# Designing a minibinder for a Terriglobia response regulator

The target, a response regulator transcription factor: METVQLAISNKAYATALRDLLARNPGWKILMADTPDLRLEGIIVVDSEALDRLPTSIAKPERIVLITQKDAPHLAKAWEAGIVSVVYDNEPVNTALLAVMAARLRLSKGARPDGGGRSSPAANNDKVDQDAHHKQE

The starting binder: PPPPPPPEEEQEEEQRELEIEILLALIEALIILQRAQQERGASPEEAEIIQRLFEAVVRLYWRIQN

Predicted starting complex, target first:
């Protein structure tokens, strides 16, 4: 049983995403205002919940941020190393895809061969700056 | 060239790693496709194809996990 935490203040969106995630019986879905960073697993946050997290986040690749396109939280995500970004005007299906992608990246473990350049939003974001990461 | 065929357990791990890489690439491509069509608009036919791809990706993910 793997944990997925949802910290999303838009209740309709959060409920819809929970229902999609619950179709996978291997996931335990936890909903809270602020995620518990001590728990392993994928963490989905909106901009408000991101603001409640520390500036330095361990394992930021497991975090999926839901925010507005062009919001200042994109820069904050970049500085924190958060590579999975979904826009709040996209269908909830996109968030499910981002959660699956983040989980698959974690399955690759200590071999983050394309993590910095192959996030769901990478070709929209600062891929060039990720070229300085030690990949491989 | 001494490498014997990998043991059955090692072959299964290599196959799973390949499946993960392929599925991850498909998911990332689908997200890019959805965003491109959201910007340009999608015909009913394009929207149906995207929905079918989404459903297939979800089923493939579930198979890899089970």
């Amino acid at each position: 049983m793997e944990t997925v935490q949802l910290a999303i203040s838009n209740k309709a969106y959060a409920t819809a995403l929970r229902d999609l995630l619950a179709r996978n019986p291997g996931w335990k879905i936890l909903m809270a205002d602020t995620p518990d960073l001590r728990l392993e697993g994928i963490i989905v946050v909106d901009s408000e919940a991101l603001d409640r997290l520390p500036t330095s986040i361990a394992k930021p690749e497991r975090i999926v941020l839901i925010t507005q396109k062009d919001a200042p939280h994109l820069a904050k995500a970049w500085e924190a190393g958060i590579v999975s970004v979904v826009y709040d005007n996209e269908p909830v299906n996109t968030a499910l895809l981002a959660v699956m992608a983040a989980r698959l990246r974690l399955s690759k473990g200590a071999r983050p061969d394309g993590g910095g350049r192959s996030s769901p939003a990478a070709n929209n974001d600062k891929v060039d700056q990720d070229a300085h990461h030690k990949q491989e | 060239p001494p490498p014997p065929p990998p043991p059955e357990e090692e072959q299964e791990e290599e196959q799973r790693e390949l499946e993960i890489e392929i599925l991850l690439a498909l998911i990332e491509a689908l997200i890019i496709l959805q965003r491109a069509q959201q910007e340009r608009g999608a015909s009913p036919e394009e929207a149906e194809i995207i929905q079918r791809l989404f459903e297939a990706v979800v089923r493939l993910y579930w198979r890899i996990q089970n």

The site centres on a target helix carrying nonpolar L96, L97, M100, A101 and L104, followed by positively charged R105. Target Y87, E90 and K69 form one flank, and target N24, P25 and W27 another. The binder meets this surface with two helices: positions 20 to 39 lie in the first, and 54 to 62 in the second.

Every structure and outcome here comes from computation, not from experiment. Each candidate is compared with the parent sequence, the best design so far. Residues belong to the binder unless marked as the target's.

## Candidate 1

I20 touches target L104 and K108, Q38 hydrogen-bonds to target N89, E39 pairs with target K69, and F54 covers target N93, L96 and L97. What follows from I20L, Q38F, E39F and F54N?

Prediction: The set is expected to reduce affinity. Both new rings reach target N89 and E90, and N54 hydrogen-bonds to target N93, but this probably cannot repay the lost salt bridge and leucine packing.

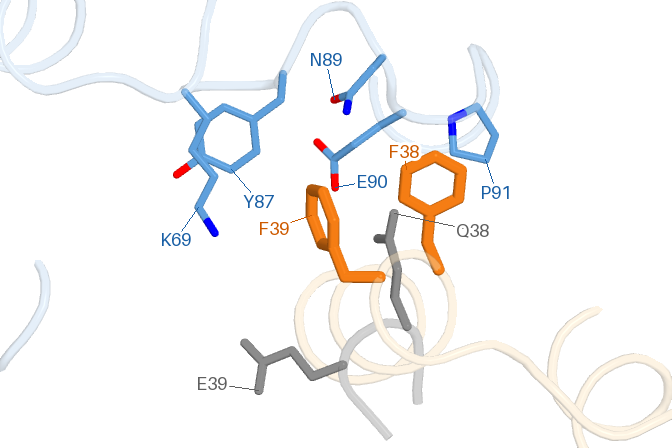
Q38F and E39F near target K69, Y87, N89 and E90, with old side chains gray, new ones orange and target residues blue. Only one of the repeated predictions is pictured each time, with dashes for its possible hydrogen bonds; the text goes by what most predictions agree on, which may be fewer bonds.

## Candidate 2

L24 rests against target A101, L104 and R105, I27 and F54 share target L97, and Y61 spans target W27, M100 and L104. How do L24M, I27M, F54M and Y61W fare?

Prediction: This candidate is predicted to bind far more weakly. M24 loses target A101, M54 loses target L96, and W61 exchanges target L104 for R103. Shape seems to matter here beyond hydrophobicity.

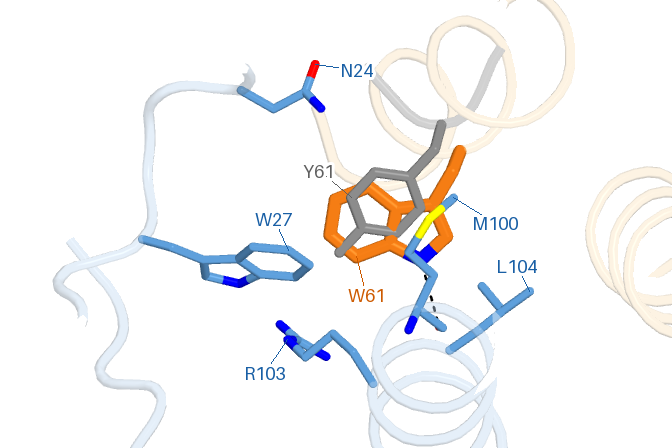
Y61W among target W27, M100, R103 and L104.

## Candidate 3

R35 forms a salt bridge with target E90, lies against target Y87 and hydrogen-bonds to the target V85 backbone. Y61 reaches target W27. What do R35Q and Y61I do?

Prediction: They are predicted to destabilize the complex. Q35 holds only target E90, without charge pairing, and I61 keeps target M100 and L104 but misses W27. Either shortening could be responsible.

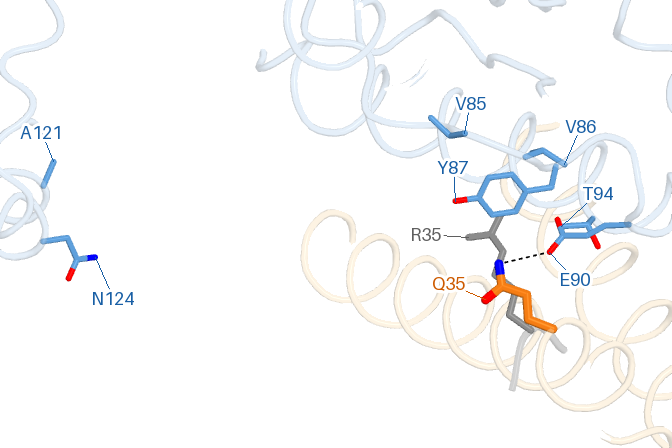
R35Q beside target V85, Y87 and E90.

## Candidate 4

Q38 bonds to the target N89 backbone, while W62 leans on target N24 and P25. Do Q38R and W62Y matter?

Prediction: Expected affinity is about unchanged, so the parent sequence stays. R38 keeps the backbone bond and adds target P91, whereas Y62 gives up target P25. These differences may be minor, or may cancel.

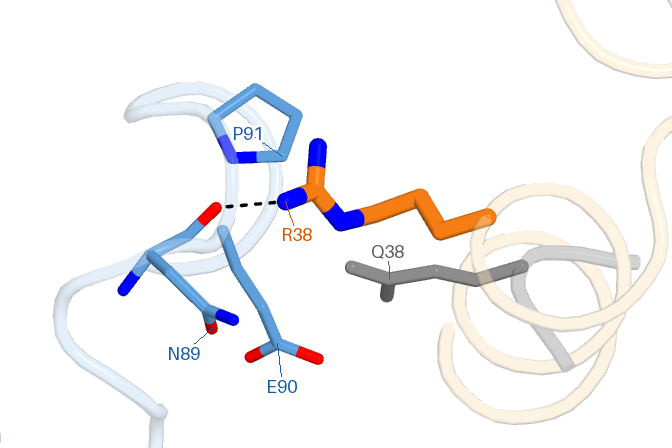
Q38R beside target N89, E90 and P91.

## Candidate 5

What if the same residues, facing target N89 and N24 respectively, become smaller through Q38N and W62N?

Prediction: The pair is predicted to boost binding, and both substitutions enter the parent sequence. N38 preserves the glutamine's contacts, N62 hydrogen-bonds to target N24, and I27 gains target A101. A small amide may suit the polar loop opposite position 62, although neither substitution is tested alone.

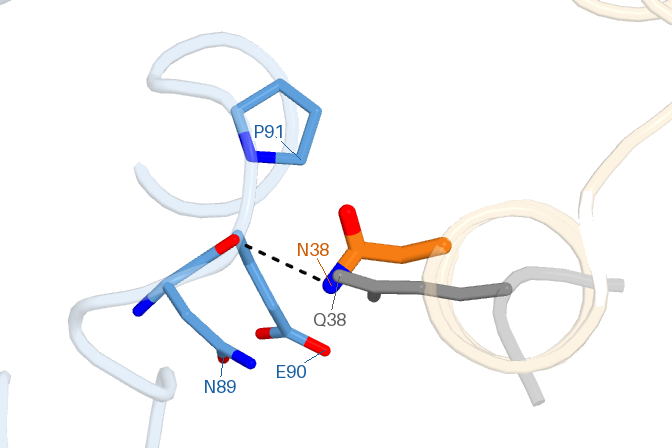
Q38N with target N89, E90 and P91.

## Candidate 6

I32, in the first helix, has no lasting target contact; F54 sits over target N93, L96 and L97. What comes of I32A with F54M?

Prediction: The predicted effect is negative. A32 remains off the interface and M54 reaches the same residues, so the contacts explain little. Methionine may fill the space less well than a ring, or I32 may support the binder's fold.

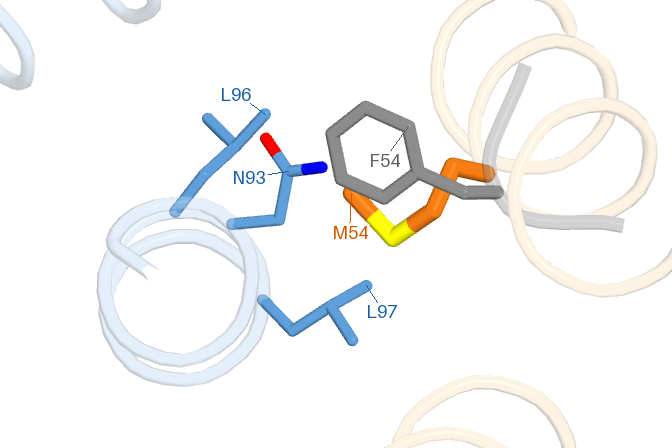
F54M against target N93, L96 and L97.

## Candidate 7

I20, L23 and Y61 surround target L104, and the terminal N66 grazes target P25. How does the complex respond to I20Y, L23K, Y61S and N66M?

Prediction: A large loss of affinity is expected. Y20 retains its neighbours, but K23 and S61 hardly reach the target, and M66 makes no lasting contact. Stripping nonpolar cover from target M100 and L104 is the likely cost.

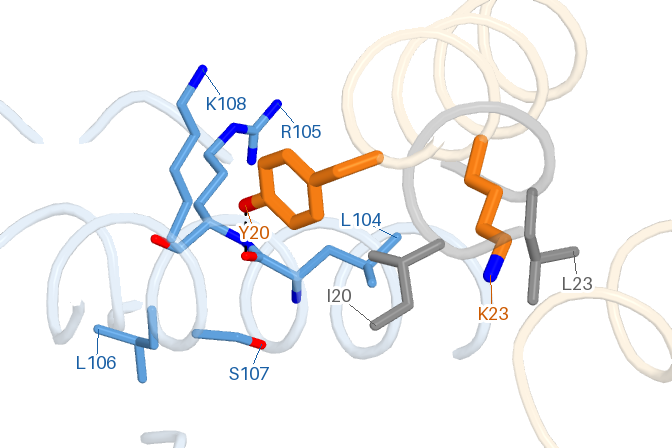
I20Y and L23K near target L104 and K108.

## Candidate 8

P5 and P6 lie in the binder's opening loop, without a stable target partner. What about P5L and P6S?

Prediction: Predicted binding stays much the same, and neither substitution is kept. L5 and S6 also find no partner, which suggests that this stretch contributes little.

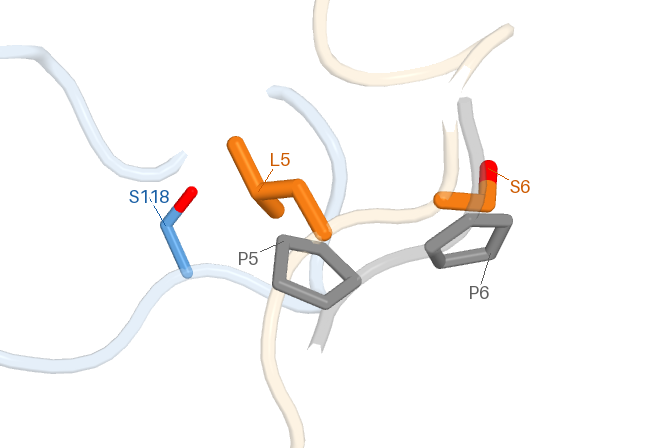
P5L and P6S with target S118, the old binder overlaid on the new pose.

## Candidate 9

L24 covers target A101 and L104, R35 and E39 pair with target E90 and K69, and Q51 brushes target N93. Where do L24E, R35I, E39Y and Q51R lead?

Prediction: Together they are predicted to diminish binding sharply. E24 gains salt bridges to target R105 and K108, but surrenders its nonpolar packing. I35 and Y39 still touch the target without charge pairing, and R51 disengages. The new bridges apparently cannot offset these losses.

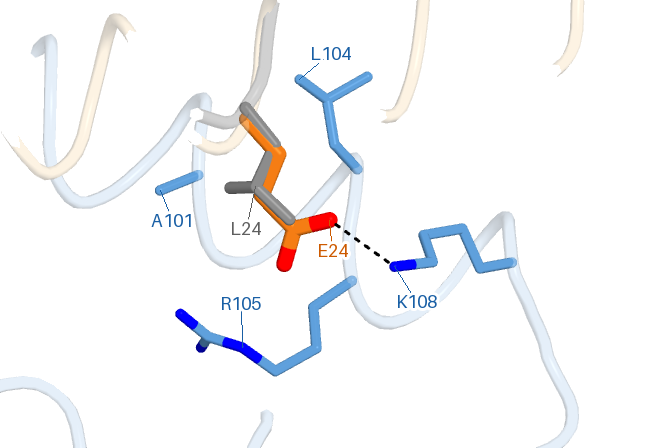
L24E among target A101, L104, R105 and K108.

## Candidate 10

I20 and F54 contact target L104 and L96 respectively, while R35 and E39 hold their salt bridges. What should we expect of I20M, R35L, E39I and F54H?

Prediction: The complex is predicted to be strongly destabilized. M20 stays on target L104, but L35 and I39 cannot pair with charges, and H54 loses target L96. Plausibly, polarity is removed where it helps and added where it does not.

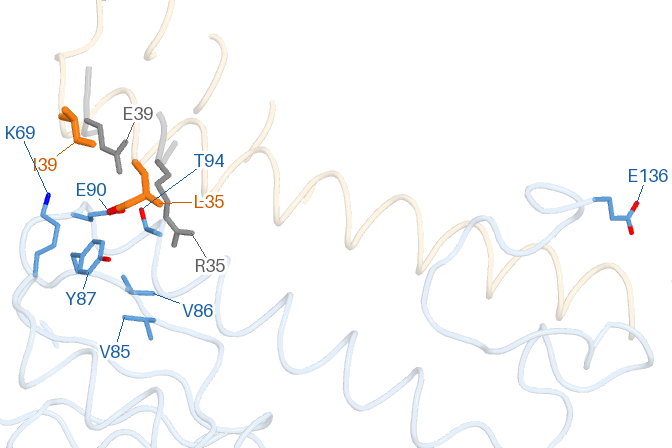
R35L and E39I near target K69, Y87 and E90.

## Candidate 11

I20 adjoins target L104 and K108, and E28 forms a salt bridge with target R105. What happens with I20W and E28R?

Prediction: These substitutions are expected to reduce affinity greatly. W20 keeps its neighbours and adds target S107, while R28 puts a positive charge beside target R105. Attraction turned into repulsion is the likeliest cause, though tryptophan's bulk may contribute.

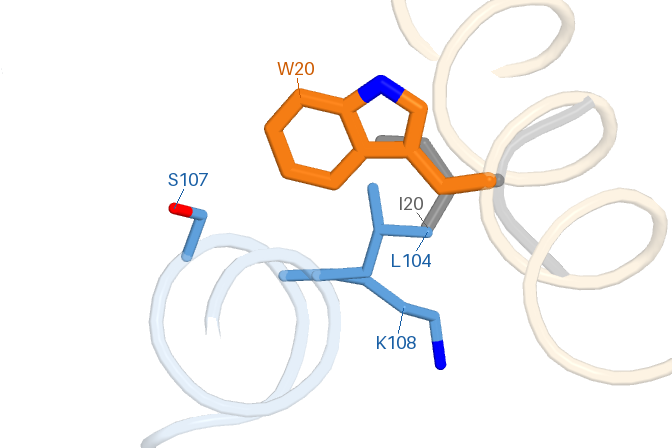
I20W near target L104, S107 and K108, the old binder overlaid on the new pose.

## Candidate 12

I27, F54 and Y61 cover the nonpolar strip from target L96 to L104, and Q65 skims target R103. How do I27R, F54H, Y61L and Q65V compare?

Prediction: The predicted effect is strongly negative. The binder cannot be placed reliably, so its new contacts are unknown. Burying arginine's charge near target L97 and M100 could be costly, but that remains conjecture.

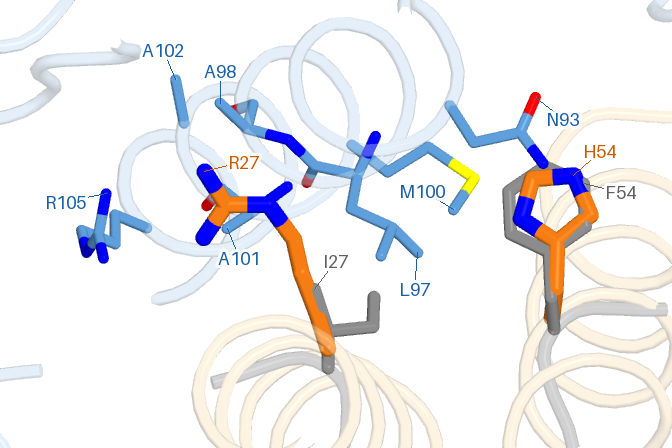
I27R and F54H near target N93, L97 and M100, the variant overlaid on the earlier design's pose.

## Candidate 13

Q34 hydrogen-bonds to target T94, and E39 pairs with target K69. What do the aromatic substitutions Q34F and E39Y bring?

Prediction: The candidate is predicted to bind more weakly. F34 settles against target N93 and L97, while Y39 finds no steady partner. The added packing seems worth less than the polar interactions it displaces.

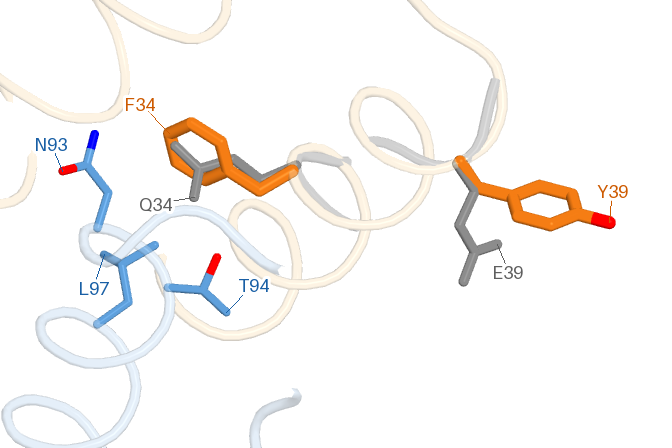
Q34F and E39Y with target N93, T94 and L97, the old binder overlaid on the new pose.

## Candidate 14

E13 and E17, early in the first helix, have no lasting target contacts. I27 touches target L97, M100 and A101, and Q65 just reaches target R103, L104 and S107. What results from E13W, E17Q, I27V and Q65M?

Prediction: The set is expected to enhance affinity, and all four substitutions are carried forward. W13 lies against target G109 and R111 and bonds to the target A110 backbone, Q17 bonds to the target G109 backbone, and E10 now pairs with target R111. M65 settles onto target R103 and L104, while V27 releases target M100. Extending the interface onto this loop probably helps, but no single substitution can claim the gain.

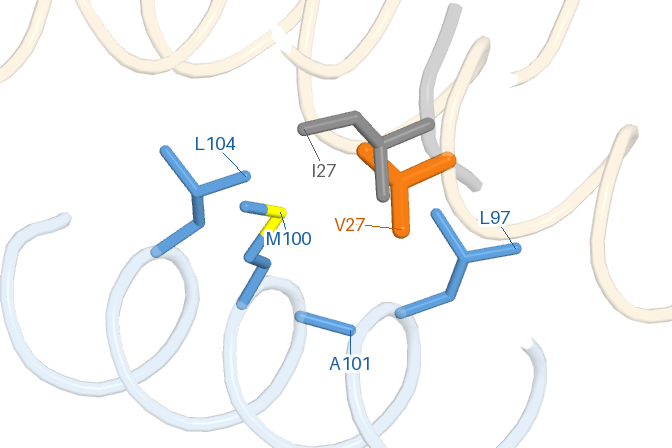
I27V among target L97, M100, A101 and L104.

## Candidate 15

L30 and F54 share target L97, E39 pairs with target K69, and N62 bonds to target N24. What is the effect of L30Y, E39L, F54I and N62D?

Prediction: Far weaker binding is predicted. Y30 and L39 only graze their partners, I54 misses target L96, and D62 loses the hydrogen bond. N38 also releases target N89 and E90. These scattered losses probably add up.

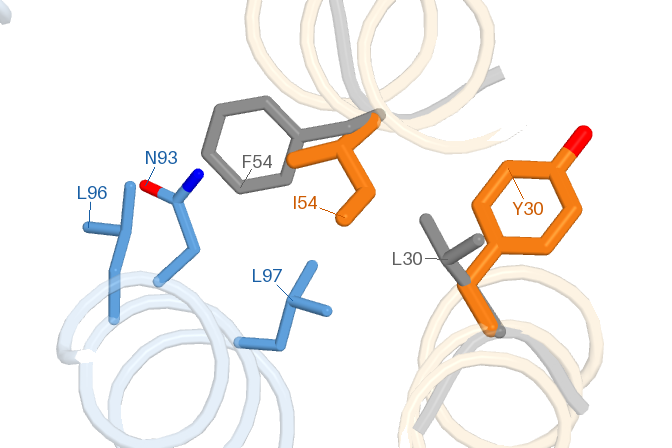
F54I and L30Y near target N93, L96 and L97.

## Candidate 16

E21 brushes target K108, E39 pairs with target K69, V58 touches target M100, and N66 now bonds to the target P25 backbone. How do E21K, E39K, V58T and N66L turn out?

Prediction: They are predicted to diminish binding. K21 and T58 keep similar contacts, but K39 disengages and L66 touches target P25 without bonding. Reversing the charge opposite target K69 is a plausible contributor.

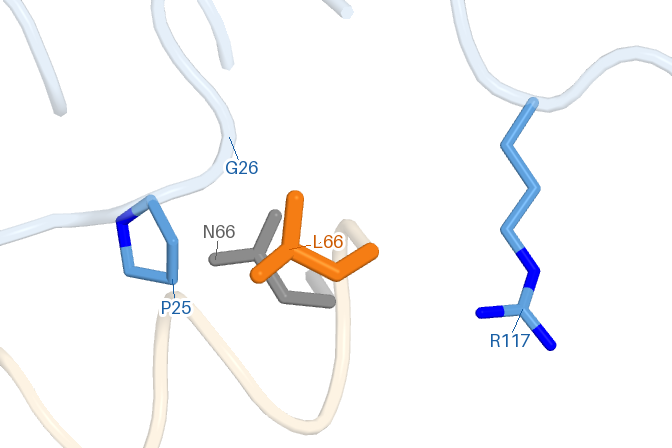
N66L beside target P25 and G26.

## What the predictions favor

Candidate 14 is the best design overall, predicted to bind far more tightly than the start. It carries E13W, E17Q, I27V, Q38N, W62N and Q65M.

Its sequence: PPPPPPPEEEQEWEQRQLEIEILLALVEALIILQRAQNERGASPEEAEIIQRLFEAVVRLYNRIMN

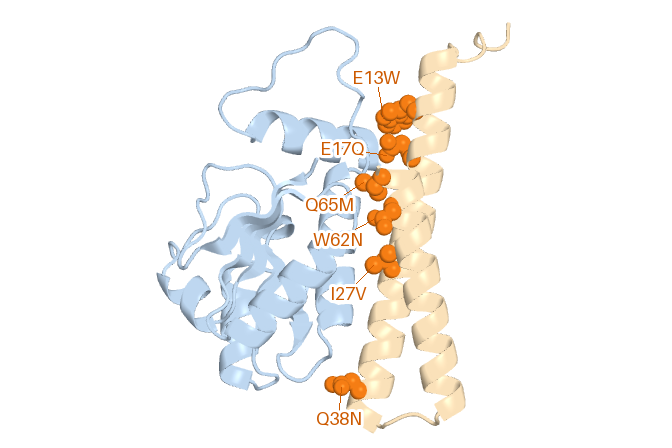
The final complex, with the target pale blue, the binder pale orange and side chains that differ from the start as orange spheres.

Because substitutions come in groups, preferences at single positions are inferences. Over the target's nonpolar helix, the predictions favor aliphatic side chains at binder positions 20, 23, 24, 27, 30, 31 and 58, joined by aromatic F54 and Y61 and flexible M65.

Around that core they favor complementary charges: E10, E28, R35 and E39 opposite target R111, R105, E90 and K69. At the edges, the favored design places hydrogen-bonding amides at 17, 34, 38, 62 and 66, with W13 reaching the target loop at G109 to R111.

The predictions discourage putting charges into the core, replacing F54 or Y61, and trading established salt bridges for hydrophobic contacts or like charges.